The target was a bacterial IS200/IS605 family transposase.

Target sequence: MPQSLTKVLLHIVFSTKHRQPLIDPAFEDRLCAYVNGIIHKQGCKLLIAGGTVDHIHLLVSLSKQIFISTLIGHIKRESSIWVKANGGPRDFYWQEGYGVFSIGQSQVQAVTKYIATQKQHHAKQGFQDEFRSFLQRYQVEYDERYVWD

Starting minibinder sequence: MIELEPIGEYLDPETERLFAENGAAFAIYSDDDGLHLAIIFDGDDISEEAERRLFEAIFRIIDEIRERRRQ

The predicted pose of the binder on its target:
């Protein structure tokens, strides 16, 4: 079957450096809009973005012609520059690393709702616990020291 | 959250080593839509060639699982 008939839907997650609470709700919508522009420029489509003060979730329809590492590089570098230039914290940095999860079409609504309700989730559960739950649920082996840095 | 069937503990050791050599780890899960991947990268600087090799390896495994499930 030709790969051109299958869209790749990716749920991407990463935090601010050291999980610092640097994503103020007052500018989060502008940050997500800027990230949407970066993703669109790379030929991809952002279905939804959301998060809390210390991390971001993206649901992206990936173009077949771009590498994920290339897209993440654009997102992290350009958004960090934008934040510092547009009234955000001068010490704004993203963590090194990220998680990527492929999403089937039937799960789009559930993942969209999950991303849209991130602030409710983090009223009950911190970012470390949520990310650890992802890793345990998917049985991904990792060194926890590197994931949190 | 998506309910997935984990299969990572019996996956190809060469593929697991390839991921580890590139600062990554993976798992393969199934749901009502089929098979899915999860990947954690510990850095941002993986080369495009390394990413290609990683995804080729994981899709080969996915294709093998799909073939077994057809039979």
């Amino acid at each position: 079957m030709p790969q051109s008939l299958t869209k790749v839907l990716l749920h991407i997650v990463f935090s601010t450096k050291h999980r610092q609470p640097l994503i103020d709700p007052a500018f989060e919508d502008r940050l997500c809009a800027y990230v949407n522009g970066i993703i669109h420029k790379q030929g991809c489509k952002l279905l939804i973005a959301g998060g809390t003060v210390d991390h971001i979730h993206l649901l992206v329809s990936l173009s077949k012609q771009i590498f994920i590492s290339t897209l993440i590089g654009h997102i992290k570098r350009e958004s960090s520059i934008w934040v510092k230039a547009n009234g955000g914290p001068r010490d704004f940095y993203w963590q090194e690393g990220y998680g990527v999860f492929s999403i089937g079409q039937s799960q789009v609504q559930a993942v969209t709702k999950y991303i849209a309700t991130q602030k409710q989730h983090h009223a009950k559960q911190g970012f470390q616990d949520e990310f650890r739950s992802f890793l345990q649920r998917y049985q991904v082996e990792y060194d926890e020291r590197y994931v949190w840095d | 959250m998506i309910e997935l069937e984990p299969i990572g503990e019996y996956l190809d050791p060469e593929t697991e080593r390839l991921f580890a050599e590139n600062g990554a780890a993976f798992a393969i899960y199934s749901d009502d839509d089929g098979l899915h991947l999860a990947i954690i990268f510990d850095g941002d600087d993986i080369s495009e060639e390394a990413e290609r090799r990683l995804f080729e390896a994981i899709f080969r495994i996915i294709d093998e699982i799909r073939e077994r499930r057809r039979q």

All structures and changes in binding were computed, and none was confirmed by measurement.

## Asp31Thr

The Asp31Thr variant was predicted to outperform the starting design and replaced it as the reference, the design on which further edits were made. Both side chains at this loop position only grazed target Gln107. Elsewhere, binder His36 stopped packing against target Ser102 but kept its hydrogen bond to it. The edit removed a negative charge from the edge of the interface, although the contacts did not explain the gain.

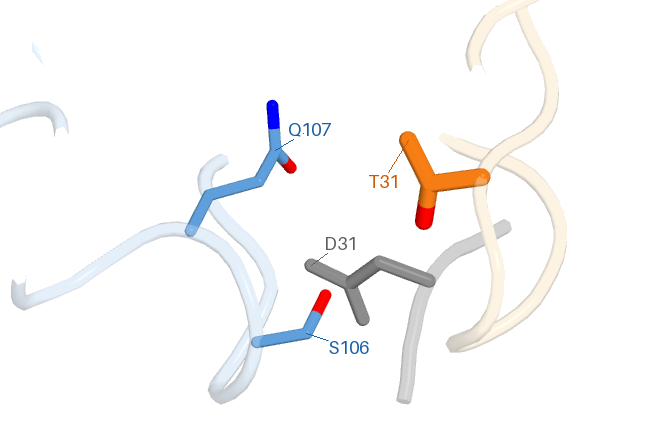
Asp31Thr near target Ser106 and Gln107, with the old side chain in gray, the new one in orange and target residues in blue. Each close-up shows one of several predicted models, with close polar atoms joined by dashes; the discussion ignores those that don't recur across predictions.

## Glu3Leu

Predicted binding was impaired by Glu3Leu, and the reference was kept. The loop glutamate had no stable contact with the target, whereas leucine lay against target Glu141. A hydrophobic side chain is a poor partner for a carboxylate, so the added contact may not have repaid the loss of a well-solvated residue.

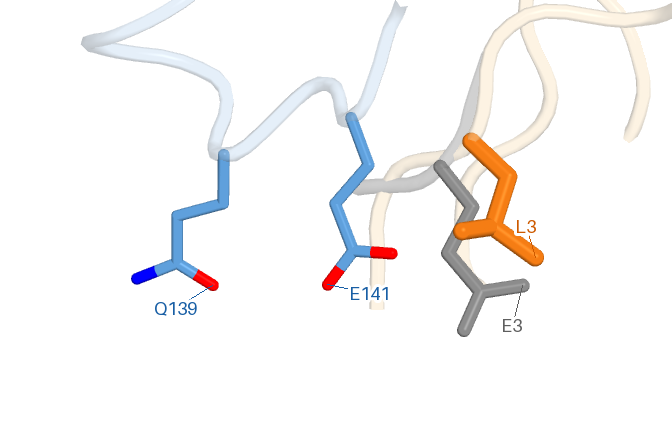
Glu3Leu with target Gln139 and Glu141.

## Ala38Ile

Interaction with the target was computed to be strongly disfavoured under Ala38Ile, and the edit was dropped. Alanine, in the binder's second strand, had rested against target Phe101, but the variant could not be placed reliably on the target. Its neighbours on either side formed backbone hydrogen bonds with a target strand, which probably left too little room for a larger, branched side chain.

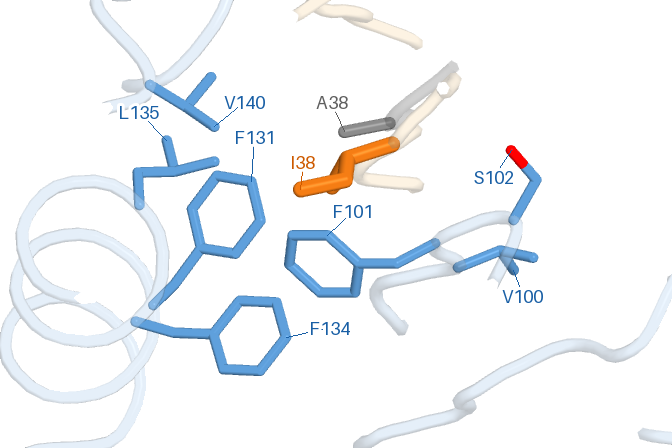
Ala38Ile laid onto the reference pose, with target Phe101, Phe131 and surrounding residues.

## Phe59Leu

With the reference as the baseline, Phe59Leu lowered predicted affinity and was not retained. Phenylalanine, in the binder's second helix, had packed against target Leu5. Leucine met target Pro2 instead, as did binder Phe55. These new contacts apparently did not make up for the larger aromatic surface against the target's leucine.

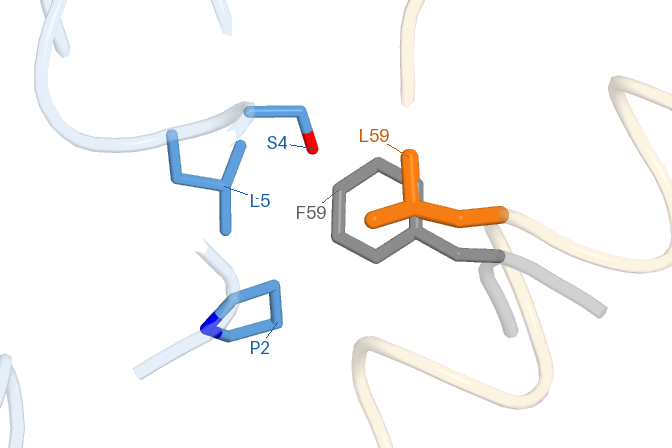
Phe59Leu with target Pro2, Ser4 and Leu5.

## Glu51Lys

Glu51Lys was predicted to underperform the reference by a wide margin and was discarded. From the second helix, glutamate had packed against target Phe67 and Ile68 and formed hydrogen bonds with the backbone of Ile68 and Ser69 and the Ser69 side chain. No dependable binding geometry emerged with lysine. Its ammonium group cannot accept hydrogen bonds, so it probably could not sustain this network.

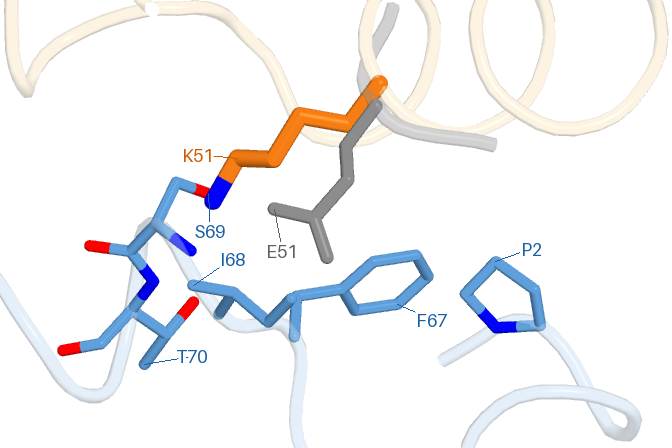
Glu51Lys laid onto the reference pose, with target Phe67, Ile68, Ser69 and Thr70.

## Gly43Pro

Modelled binding was severely impaired in the Gly43Pro variant, so glycine stayed. This loop residue had only brushed target Glu96, Gly97 and Tyr98, yet with proline the binder's position became uncertain. Proline restricts the backbone and lacks an amide hydrogen, and may have distorted the loop between binder Phe41, which paired with target Tyr98, and binder Asp44, which formed a salt bridge with target Lys76.

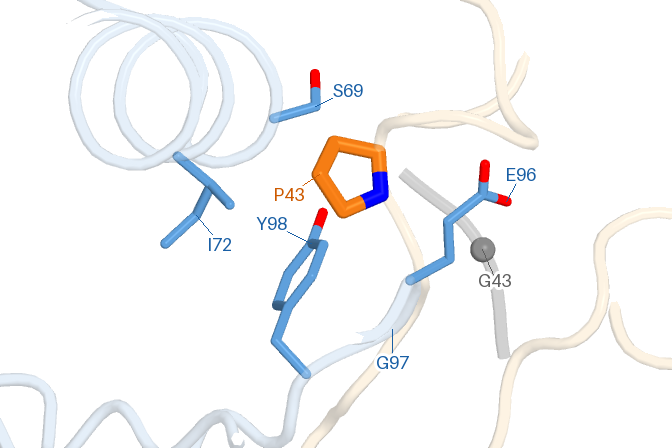
Gly43Pro laid onto the reference pose, with target Glu96, Gly97 and Tyr98.

## Leu37Phe

Interaction with the target was predicted to be favoured under Leu37Phe, and this variant, which also carried Thr31, became the reference. Leucine, in the second strand, had engaged target Ser102 through its backbone. Phenylalanine preserved those hydrogen bonds and added packing against target Leu5 and Ser102. The ring probably reached hydrophobic surface that leucine had left uncovered.

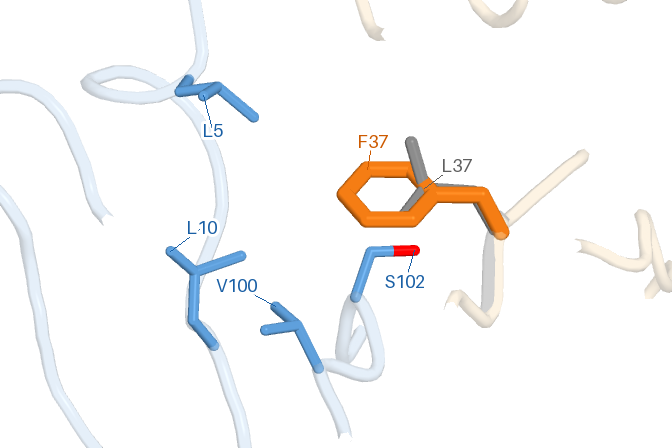
Leu37Phe with target Leu5, Leu10, Val100 and Ser102.

## His36Asn

Relative to the new reference, His36Asn sharply lowered computed affinity and was set aside. Histidine, also in the second strand, had formed a hydrogen bond with target Ser102, whereas the variant yielded no trustworthy arrangement of the complex. Asparagine can form hydrogen bonds too, which suggested that the reach or shape of the imidazole ring mattered.

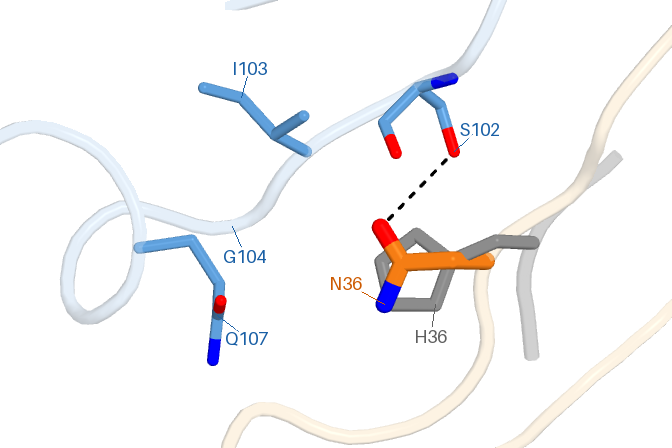
His36Asn with target Ser102, Ile103, Gly104 and Gln107.

## Ile39Val

Ile39Val roughly matched the reference in predicted binding and was not adopted. This second-strand position kept its backbone hydrogen bond with target Val100 but lost its packing there, while the backbone of binder Ile2 gained a hydrogen bond to target Gln139. Valine, likewise hydrophobic and suited to strands, appeared to be an adequate substitute.

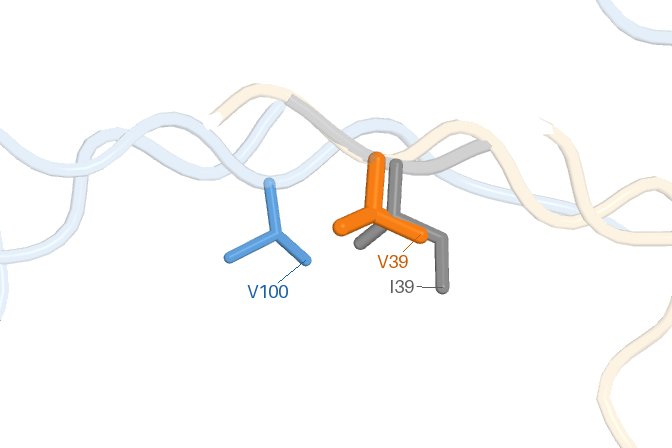
Ile39Val with target Val100.

## Ala25Ser

Binding was expected to be impaired by Ala25Ser, and the reference stood. Alanine, in the first strand, had nestled against target Tyr146 and Val147, whereas serine made no persistent contact. Binder Ala27 and Tyr29 gained packing against target Val140 and Tyr138, respectively, without offsetting the loss. A hydroxyl was probably poorly accommodated on this largely nonpolar patch.

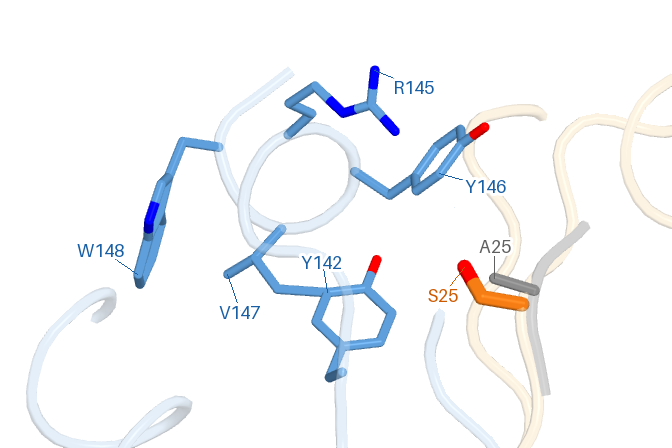
Ala25Ser with target Tyr146, Val147 and their neighbours.

## Ile40Phe

The modelled interaction was essentially unaffected by Ile40Phe, and isoleucine was kept. It had packed from the second strand against target Phe127 and Phe131. Phenylalanine retained the first contact and exchanged the second for target Tyr98, plausibly trading one aromatic partner for another of similar value.

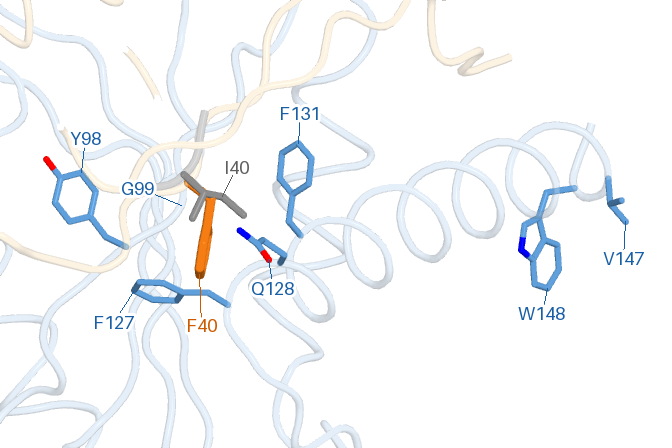
Ile40Phe among target residues including Tyr98, Phe127 and Phe131.

## Phe41Asn

Against the reference, Phe41Asn greatly lowered predicted affinity and was rejected. Like phenylalanine, asparagine at this second-strand position paired with the backbone of target Tyr98 and packed against that residue, and it added a hydrogen bond to it. However, the binder shifted, and its Phe37 lost contact with target Leu5. The aromatic ring may have seated the strand in a way that an extra polar bond could not.

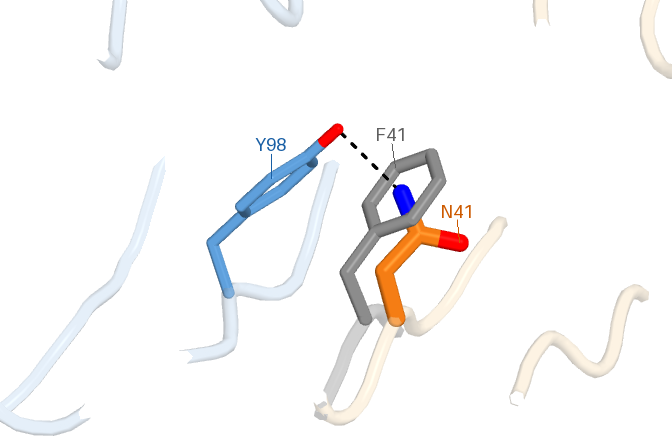
Phe41Asn with target Tyr98.

## Arg69Leu

Arg69Leu was computed to bind about as well as the reference, which remained in place. Neither side chain, near the end of the second helix, made lasting contact with the target, consistent with the indifference to losing a charge there.

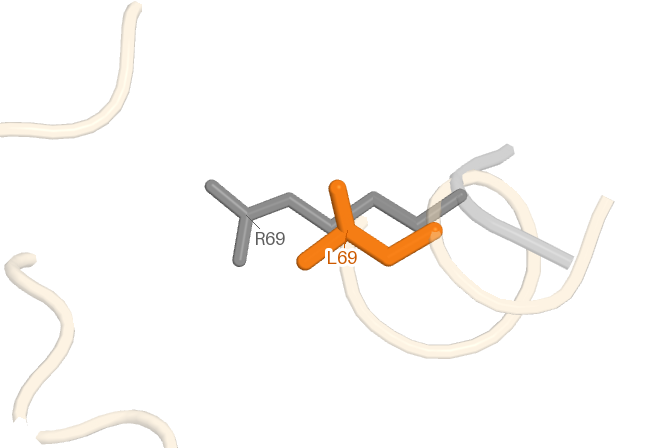
Arg69Leu, with no target residue close enough to be drawn.

## Glu48Tyr

Predicted binding was weakened in the Glu48Tyr variant, and the edit was not carried forward. Both residues packed from the second helix against target Phe67, but only glutamate formed a hydrogen bond with target Thr70. Losing that bond probably cost more than the aromatic ring returned.

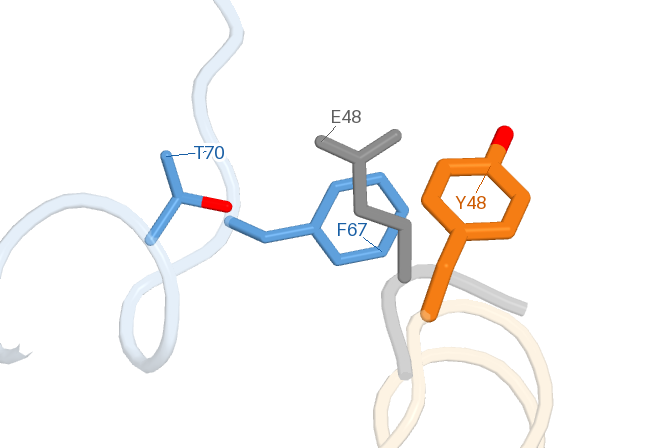
Glu48Tyr with target Phe67 and Thr70.

## Ile39Thr

Interaction was predicted to be strongly disfavoured under Ile39Thr, leaving the reference unchanged. Threonine kept both the backbone hydrogen bond and the packing with target Val100, but the binder moved. Its Phe37 left target Leu5 for Leu10 and Val100, its His36 regained packing against target Ser102, and its Asp44 lost both packing and the salt bridge with target Lys76. Since the similarly shaped valine had been tolerated, polarity was a likelier cause than size.

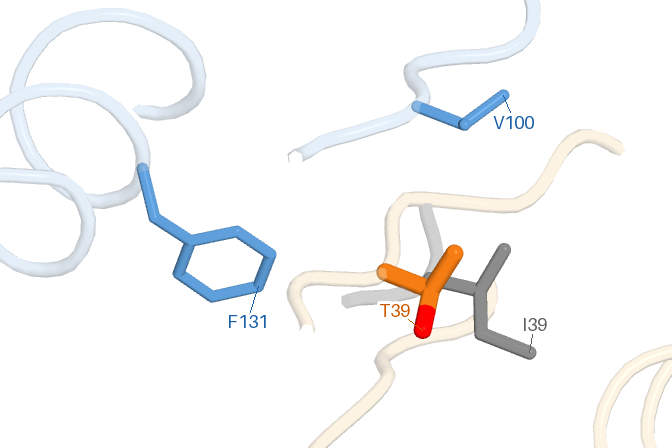
Ile39Thr with target Val100 and Phe131.

## Ala38Ser

Compared with the reference, Ala38Ser lowered expected affinity and was not kept. Alanine by now contacted both Phe101 and Phe131 of the target, while serine retained only Phe101. Binder Ile40 also lost target Phe131, and binder Leu4 lost target Val140 and Glu141. Together with Ala38Ile, this suggested an aromatic site suited to a side chain both small and nonpolar.

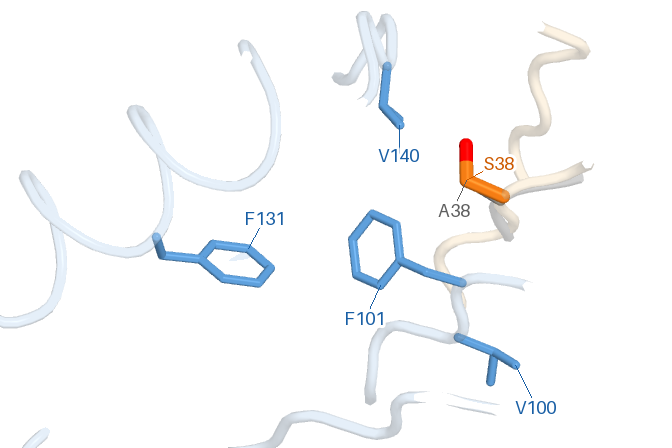
Ala38Ser with target Val100, Phe101, Phe131 and Val140.

## The final design and the target's preferences

The best design carried Asp31Thr/Leu37Phe and was predicted to bind far better than the starting design, with a confidently modelled interface.

Final sequence: MIELEPIGEYLDPETERLFAENGAAFAIYSTDDGLHFAIIFDGDDISEEAERRLFEAIFRIIDEIRERRRQ

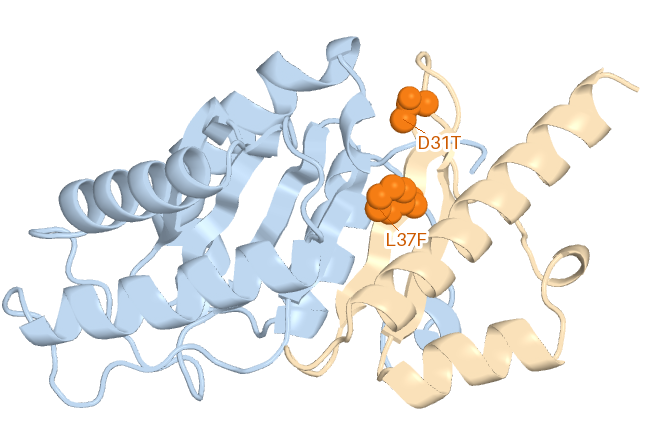
The final complex, with the target in pale blue, the binder in pale orange and the Asp31Thr/Leu37Phe side chains as orange spheres.

The predictions favoured a binder whose second strand paired, through the backbone of residues 37, 39 and 41, with target Ser102, Val100 and Tyr98. Along that binder strand, they favoured histidine at 36, phenylalanine at 37 and 41, alanine at 38, and hydrophobic residues at 39 and 40, where valine and phenylalanine, respectively, were tolerated. Beyond it, the preferred binder residues were threonine at 31, alanine at 25 against target Tyr146 and Val147, phenylalanine at 59 against target Leu5, and glutamates at 48 and 51 to form hydrogen bonds with the target's Ile68 to Thr70 segment.

The predictions disfavoured polar side chains at binder positions 25, 38, 39 and 41, as well as bulk at 38, asparagine at 36, proline at 43, charge reversal at 51 and leucine at 3. A new contact was not enough in itself: added packing was favoured where it met hydrophobic target surface and left the existing hydrogen bonds intact.